Minibinder design against a plant Rif1 N-terminal domain protein

Target, a telomere-associated Rif1 N-terminal domain-containing protein from flowering plants: MSNSSDQLEEIKTLISSGSKCLAYSTLLHFQEHSSDDPTSIQALAGISQTLLSLIVADISDDDEEIAALALKCLGFMIYHPSLVAIIAVDDANLVIESLVRFITTTKMKSVCNLGVWCISIQQFNAPFLDSHHNSLLQAVVHALDNPIGSFINNF

Starting binder, 73 residues: MFLEEAVEIAKNSKGKTVEELAEKFEKLFKEYGITEEDVLKYQKENVGHPSPSDEFFFYSSAFIVLKQLERAR

The site was mostly helical. The binder's fourth helix lay along target Val116, Ser120, Leu137, Val140 and Leu144, ending near His133. The loop before that helix reached target Phe76, Tyr79, Leu114 and Trp117, and the binder's first two helices added contacts at Leu137 and Leu144. All structures and binding effects here were computed, and however plausible, none was measured.

Trial 1. A62I/L69F changed the fourth helix, where Ala62 had grazed target Val116, Val140 and Leu144, and Leu69 had rested against target Leu129, His133, Leu136 and Leu137. Predicted affinity was lower than for the starting design, which remained the running best. Ile62 pressed against target Val116 and Leu144, but Phe69 missed Leu129, and binder Phe58 and Leu66 lost hydrophobic contacts. The extra bulk may have kept the helix from seating closely.

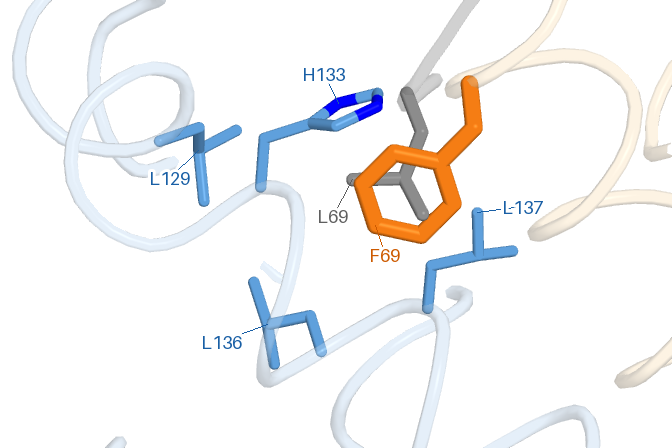
L69F among target Leu129, His133, Leu136 and Leu137, with the old side chain gray, the new one orange and target residues blue. The close-ups each come from a single predicted structure, whose polar contacts are dashed; the text goes by what most predictions agree on, which may be fewer bonds.

Trial 2. K44R/L66H replaced a third-helix lysine lying against target Tyr79 and a fourth-helix leucine touching target Val140. The modelled interaction got much weaker. Arg44 still met Tyr79, whereas His66 found no lasting partner, and binder Ala10 and Phe25 came away from target Leu144. A polar ring facing a hydrophobic patch seemed the likelier cause.

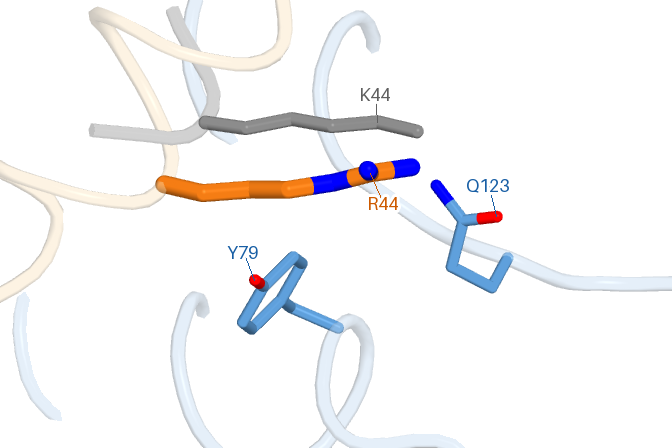
K44R beside target Tyr79 and Gln123.

Trial 3. In P52D/A72S, the loop proline had touched target Ser110 and Leu114 and hydrogen-bonded through its backbone to Asn113; the alanine, at the end of the fourth helix, had met target Ala126, Leu129 and Asp130. The pair scored level with the running best and was not kept. Asp52 preserved the backbone bond and the Leu114 contact, while Ser72 stayed against Leu129 and Asp130. Both positions apparently tolerated small polar side chains.

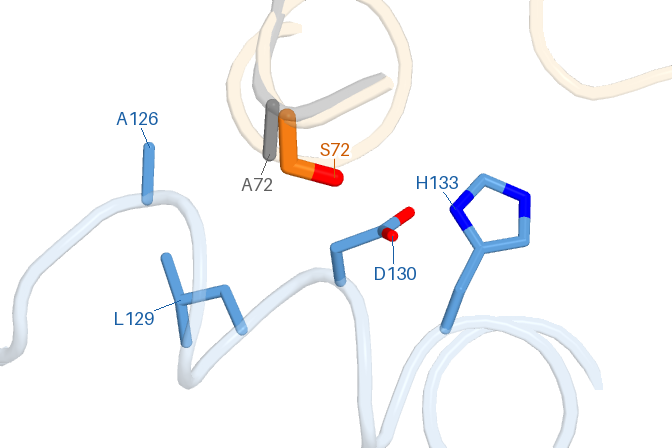
A72S with target Ala126, Leu129, Asp130 and His133.

Trial 4. S13E/L21F altered a loop serine touching target Leu144 and a second-helix leucine that only brushed target Val141. This design scored far below the running best. Phe21 reached both target residues, but Glu13 held no contact, and binder Lys44 and Val47 lost target Tyr79 and Phe76, respectively. A carboxylate near target Leu144 and Asp145 may have been unfavorable, or the larger ring may have shifted the binder.

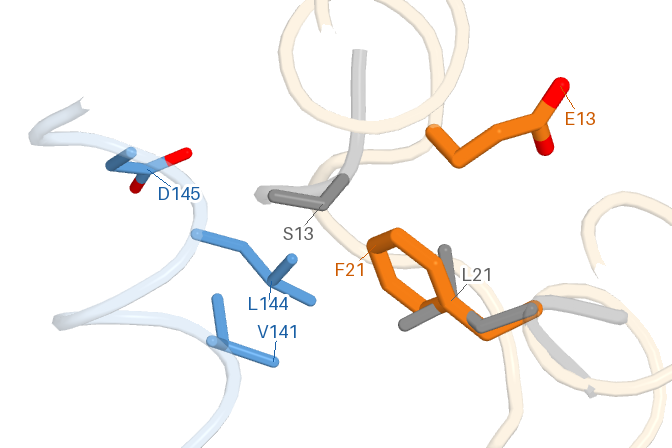
L21F and S13E near target Val141, Leu144 and Asp145.

Trial 5. S13G/V65S removed the same serine's side chain and replaced a fourth-helix valine seated against target Ile119, Ser120 and Val140. Predicted affinity was essentially unchanged, and neither mutation was kept. Gly13 just skimmed target Val141. Ser65 retained Ile119 and hydrogen-bonded to the backbone of target Val116 and Ser120, which perhaps offset the lost hydrophobic surface.

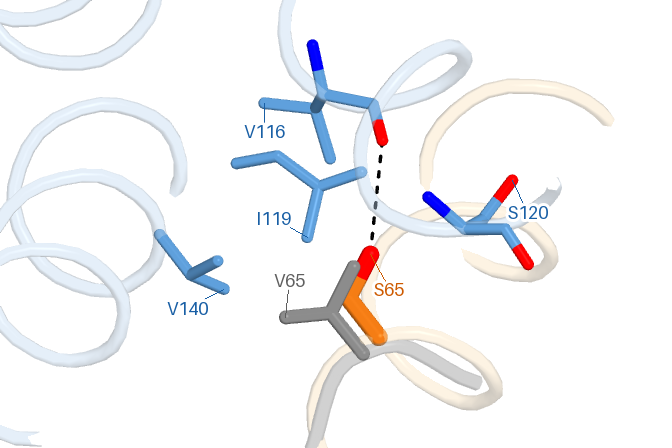
V65S with target Val116, Ile119, Ser120 and Val140.

Trial 6. Y59G/I64V shortened two fourth-helix residues: Tyr59, which had covered target Leu144, and Ile64, which had met target Ser120. Predicted affinity was much lower. Val64 still touched Ser120, but Gly59 offered the target nothing. Glycine both removes packing surface and tends to destabilize helices, making it the more probable cause.

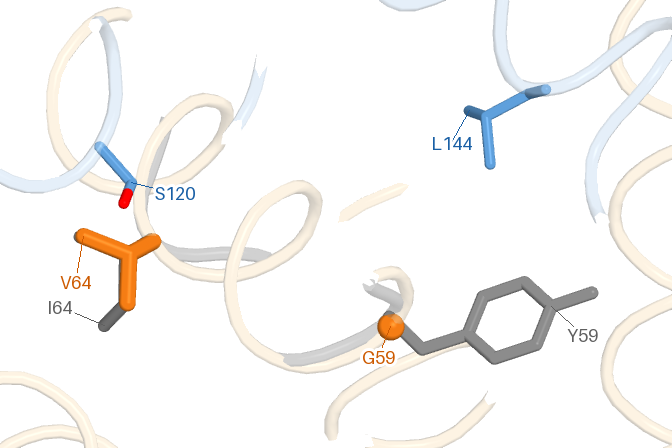
I64V and Y59G with target Ser120 and Leu144.

Trial 7. L21I/A72P returned to the leucine at the fringe of target Val141 and the alanine against target Ala126, Leu129 and Asp130. The modelled interaction got weaker. Ile21 remained peripheral, Pro72 lost the alanine's contacts, and binder Gln68 gave up its hydrogen bond to target Gln122. Since serine had been tolerated at 72, proline's lack of a backbone NH may have disturbed the end of the helix.

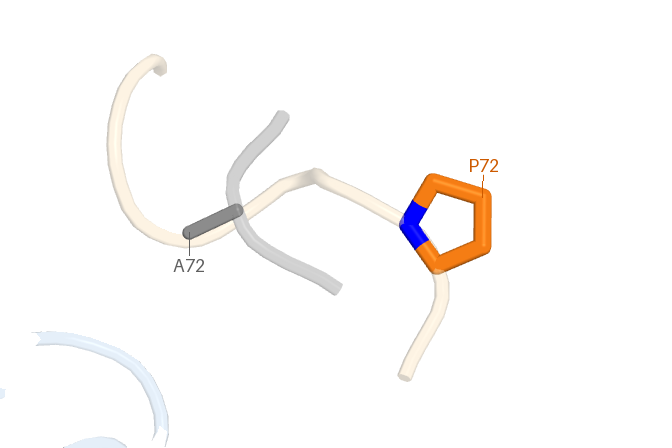
A72P, with the old binder laid onto the new pose and no target residue near enough to draw.

Trial 8. A62W/L69N put a large ring where alanine had lightly met target Val116, Val140 and Leu144, and an amide where leucine had sat among target Leu129, His133, Leu136 and Leu137. The result scored far below the running best. The binder could not be placed reliably, so no new contacts could be read. Crowding at 62 and lost hydrophobic packing at 69 were both plausible.

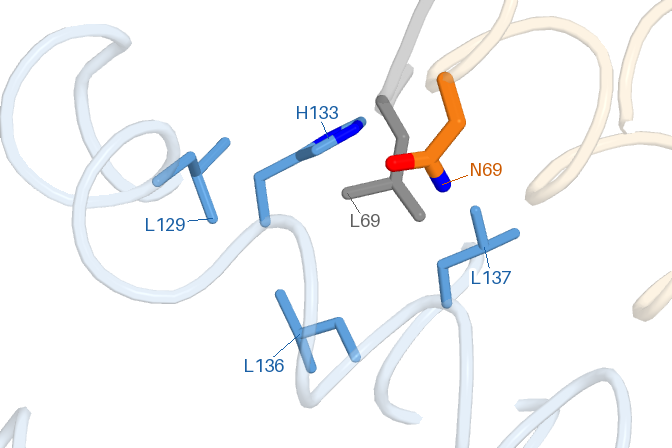
L69N with target Leu129, His133, Leu136 and Leu137.

Trial 9. Q43L/S53D changed a third-helix glutamine that skirted target Trp117, Ser120 and Ile121, and a loop serine with no regular target partner. Predicted affinity was higher, and this became the running best. Asp53 formed a hydrogen bond to target Ser110, while Leu43 touched the same residues as the glutamine, just as lightly. Either the new bond or a less polar side chain beside Trp117 and Ile121 could have helped.

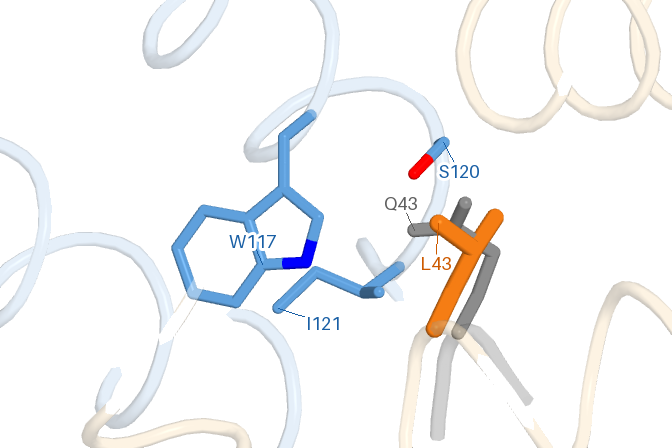
Q43L near target Trp117, Ser120 and Ile121.

Trial 10. E55G/L66E, made on the Q43L/S53D design, replaced fourth-helix residues touching target Ile148 and Val140, respectively. The modelled interaction got far weaker. Gly55 only grazed target Phe151 and Asn154, Glu66 made no persistent contact, and binder Asp53 lost its bond to target Ser110. As with histidine, a polar residue at 66 probably suited the hydrophobic surface poorly, though glycine may also have loosened the helix.

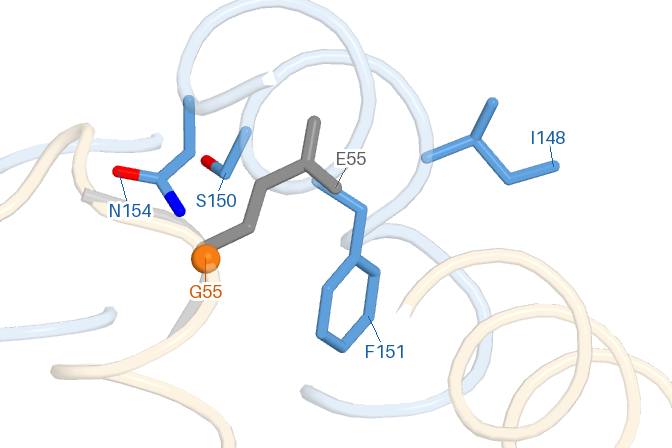
E55G with target Ile148, Ser150, Phe151 and Asn154.

Trial 11. V18L/F25M addressed the second helix, where Val18 had contacted target His133 and Leu137, and Phe25 target Leu144. The pair scored below the running best. Leu18 kept only Leu137, and Met25 no longer held Leu144. Both replacements were hydrophobic, suggesting that shape mattered here as well as polarity.

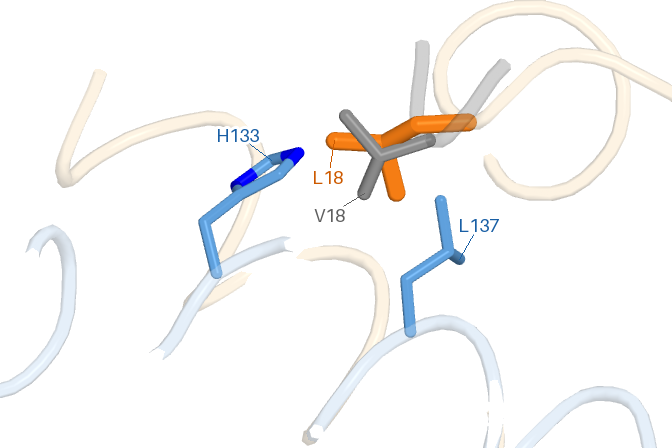
V18L beside target His133 and Leu137.

Trial 12. K44H/D53S replaced the lysine against target Tyr79 and reverted the aspartate bonded to target Ser110. Predicted affinity barely moved, so the running best stood. His44 maintained the Tyr79 contact, Ser53 lost the hydrogen bond, and binder Phe58 and Tyr59 picked up target Ile148. The bond thus looked dispensable, hinting that Leu43 mattered in trial 9, although the new contacts could have masked its loss.

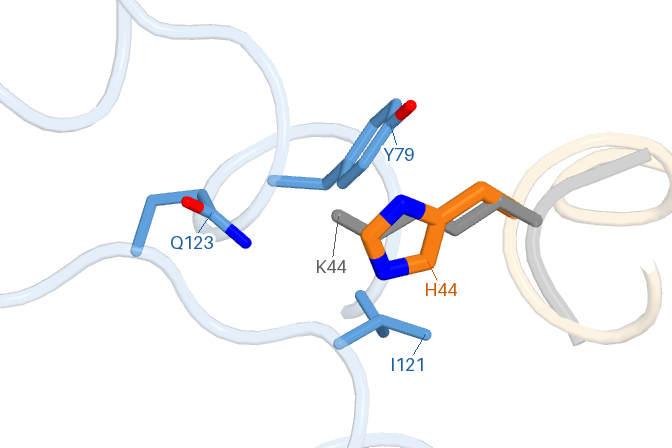
K44H with target Tyr79, Ile121 and Gln123.

Trial 13. F58Y/A62V enlarged two fourth-helix residues. In the running best, Phe58 had lain against target Asn113, Ala143 and Leu144, and Ala62 against Leu144. Predicted affinity was lower. Tyr58 added target Ile148 and hydrogen bonds to the backbone of Ala143 and Leu144, and Val62 kept Leu144, though binder Asp53 lost its bond to target Ser110. The contacts did not readily explain the drop, but every enlargement at 62 had now accompanied one, suggesting limited room.

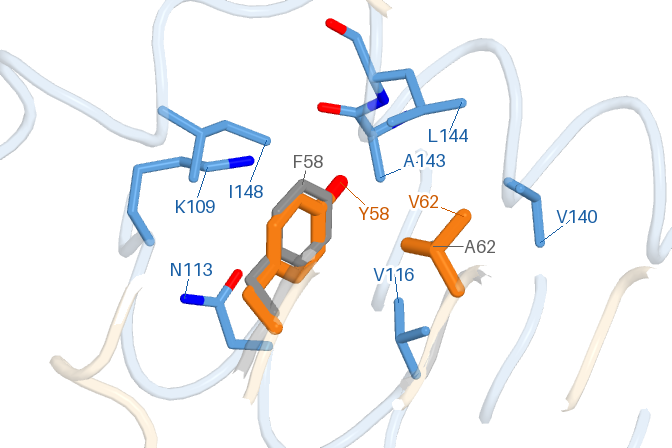
F58Y and A62V with target Asn113, Val116, Val140, Ala143, Leu144 and Ile148.

Trial 14. F58S/Q68L removed that phenylalanine's ring from target Asn113, Ala143 and Leu144, and replaced a fourth-helix glutamine hydrogen-bonded to target Gln122 and the Ser120 backbone. The design scored about the same as the running best and was set aside. Ser58 merely brushed Asn113, and Leu68 touched Ser120 without either bond. The contacts left unexplained why these losses cost so little.

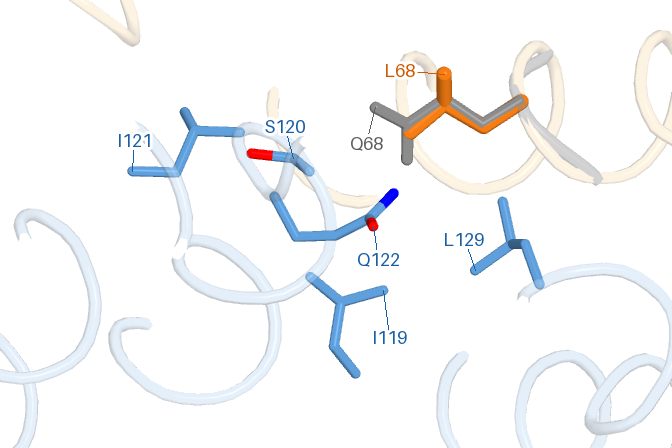
Q68L near target Ile119, Ser120, Ile121, Gln122 and Leu129.

Trial 15. L43D/Q68M changed the leucine bordering target Trp117, Ser120 and Ile121, along with the glutamine bonded to target Ser120 and Gln122. The modelled interaction got weaker. Asp43 gained a hydrogen bond to Ser120, and Met68 touched that serine without the glutamine's bonds. Binder Val18 lost target His133, and binder Leu69 lost Leu129. Because leucine at 68 had been tolerated without those bonds, a charge beside Trp117 and Ile121 seemed the likelier problem.

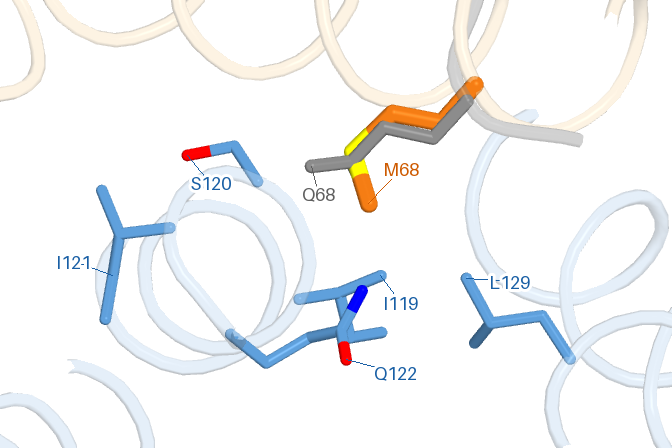
Q68M near target Ile119, Ser120, Ile121, Gln122 and Leu129.

Trial 16. F58L/Y59W exchanged adjacent aromatic residues that had both touched target Leu144, with Phe58 also meeting Asn113 and Ala143. Predicted affinity held steady, and the pair was not carried forward. Leu58 preserved the phenylalanine's contacts and added target Val116, whereas Trp59 only skimmed Leu144. Small gains and losses may have cancelled.

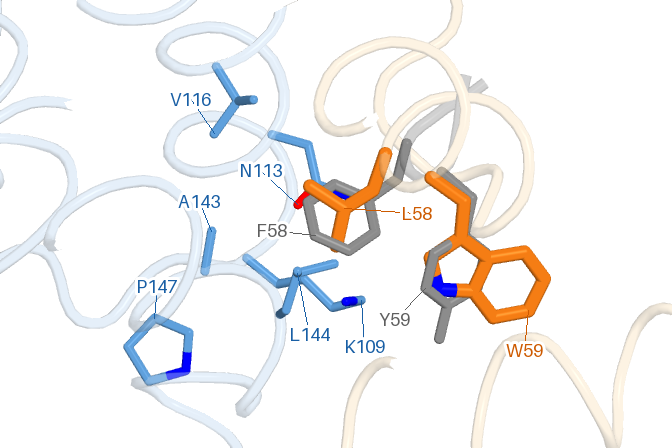
F58L and Y59W with target Asn113, Val116, Ala143 and Leu144.

Trial 17. G48F/L66F put rings in place of a loop glycine loosely neighboring target Leu28, Glu32 and Lys72, and the leucine against target Val140. The modelled interaction got stronger, making this the running best. Phe48 settled against target Gln31, Glu32, Ser35 and Phe76, while Phe66 spanned target Leu137, Val140 and Leu144. Binder Val47 let go of Phe76 and Trp117. Both rings probably buried additional surface, but their contributions were not separated.

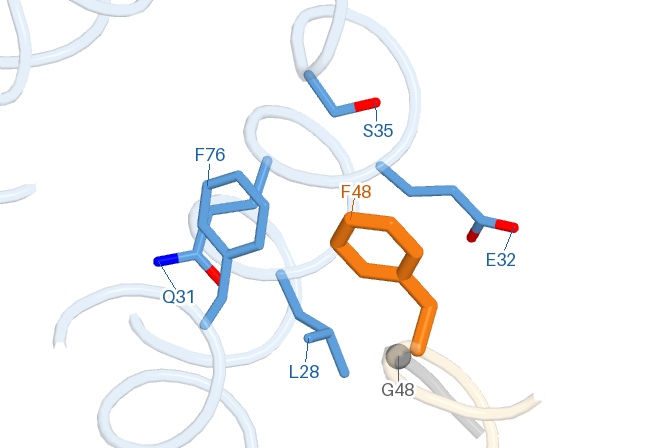
G48F with target Leu28, Gln31, Glu32, Ser35 and Phe76.

Trial 18. Y59W/V65I, made on the design carrying both new phenylalanines, enlarged the tyrosine against target Leu144 and the valine against target Ile119, Ser120 and Val140. It scored on a par with the running best and was not kept. Trp59 held Leu144 and Ile65 added target Val116, but binder Ser61 lost target Trp117. Extra bulk at these already engaged positions apparently offered little.

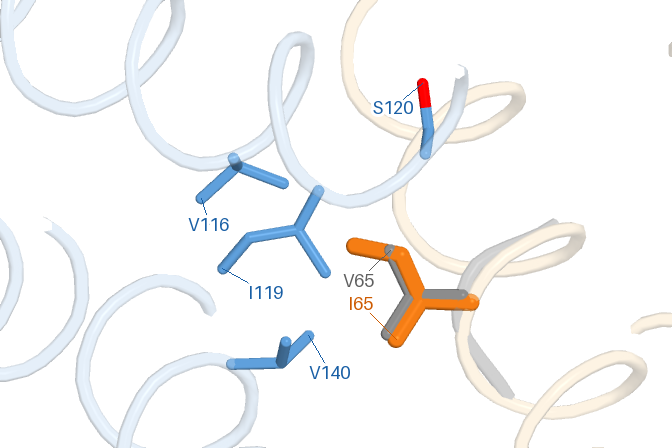
V65I with target Val116, Ile119, Ser120 and Val140.

The best design overall came from trial 17 and carried Q43L/G48F/S53D/L66F. It scored far above the start, and its interface was predicted with confidence.

Final binder: MFLEEAVEIAKNSKGKTVEELAEKFEKLFKEYGITEEDVLKYLKENVFHPSPDDEFFFYSSAFIVFKQLERAR

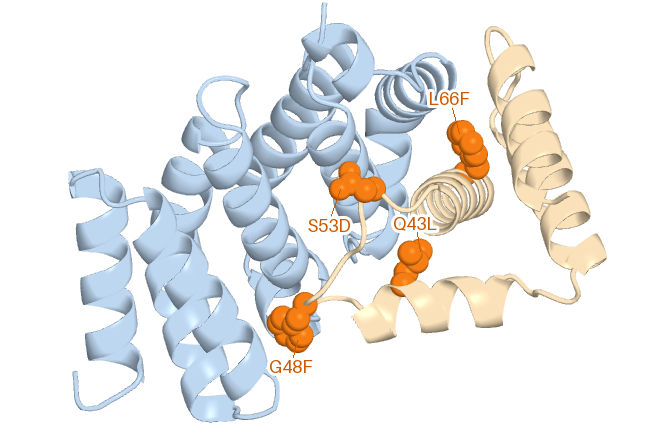
The final complex, with the target pale blue, the binder pale orange and side chains that differ from the start as orange spheres.

Because mutations came in pairs, preferences at single positions remained inferences. The predictions favored hydrophobic coverage of target Leu137, Val140 and Leu144, with phenylalanine at binder position 66 supported by Val18, Phe25 and an aromatic residue at 59. Binder Leu69 suited the patch around target Leu129 and Leu136, and alanine was the preferred fit at 62. On the other side of the site, they favored phenylalanine at binder 48 against target Phe76 and leucine at 43 near Trp117, where binder Pro50, Phe57 and Ser61 also made contact.

Binder positions 52, 53, 58, 65 and 68 accepted some quite different side chains, and added hydrogen bonds did not reliably raise predicted affinity. The predictions argued against polar or charged residues at binder 66, acids at 13 and 43, larger residues at 62, replacing Leu21 or Leu69, and putting glycine at 55 or 59 or proline at 72 in the main contact helix.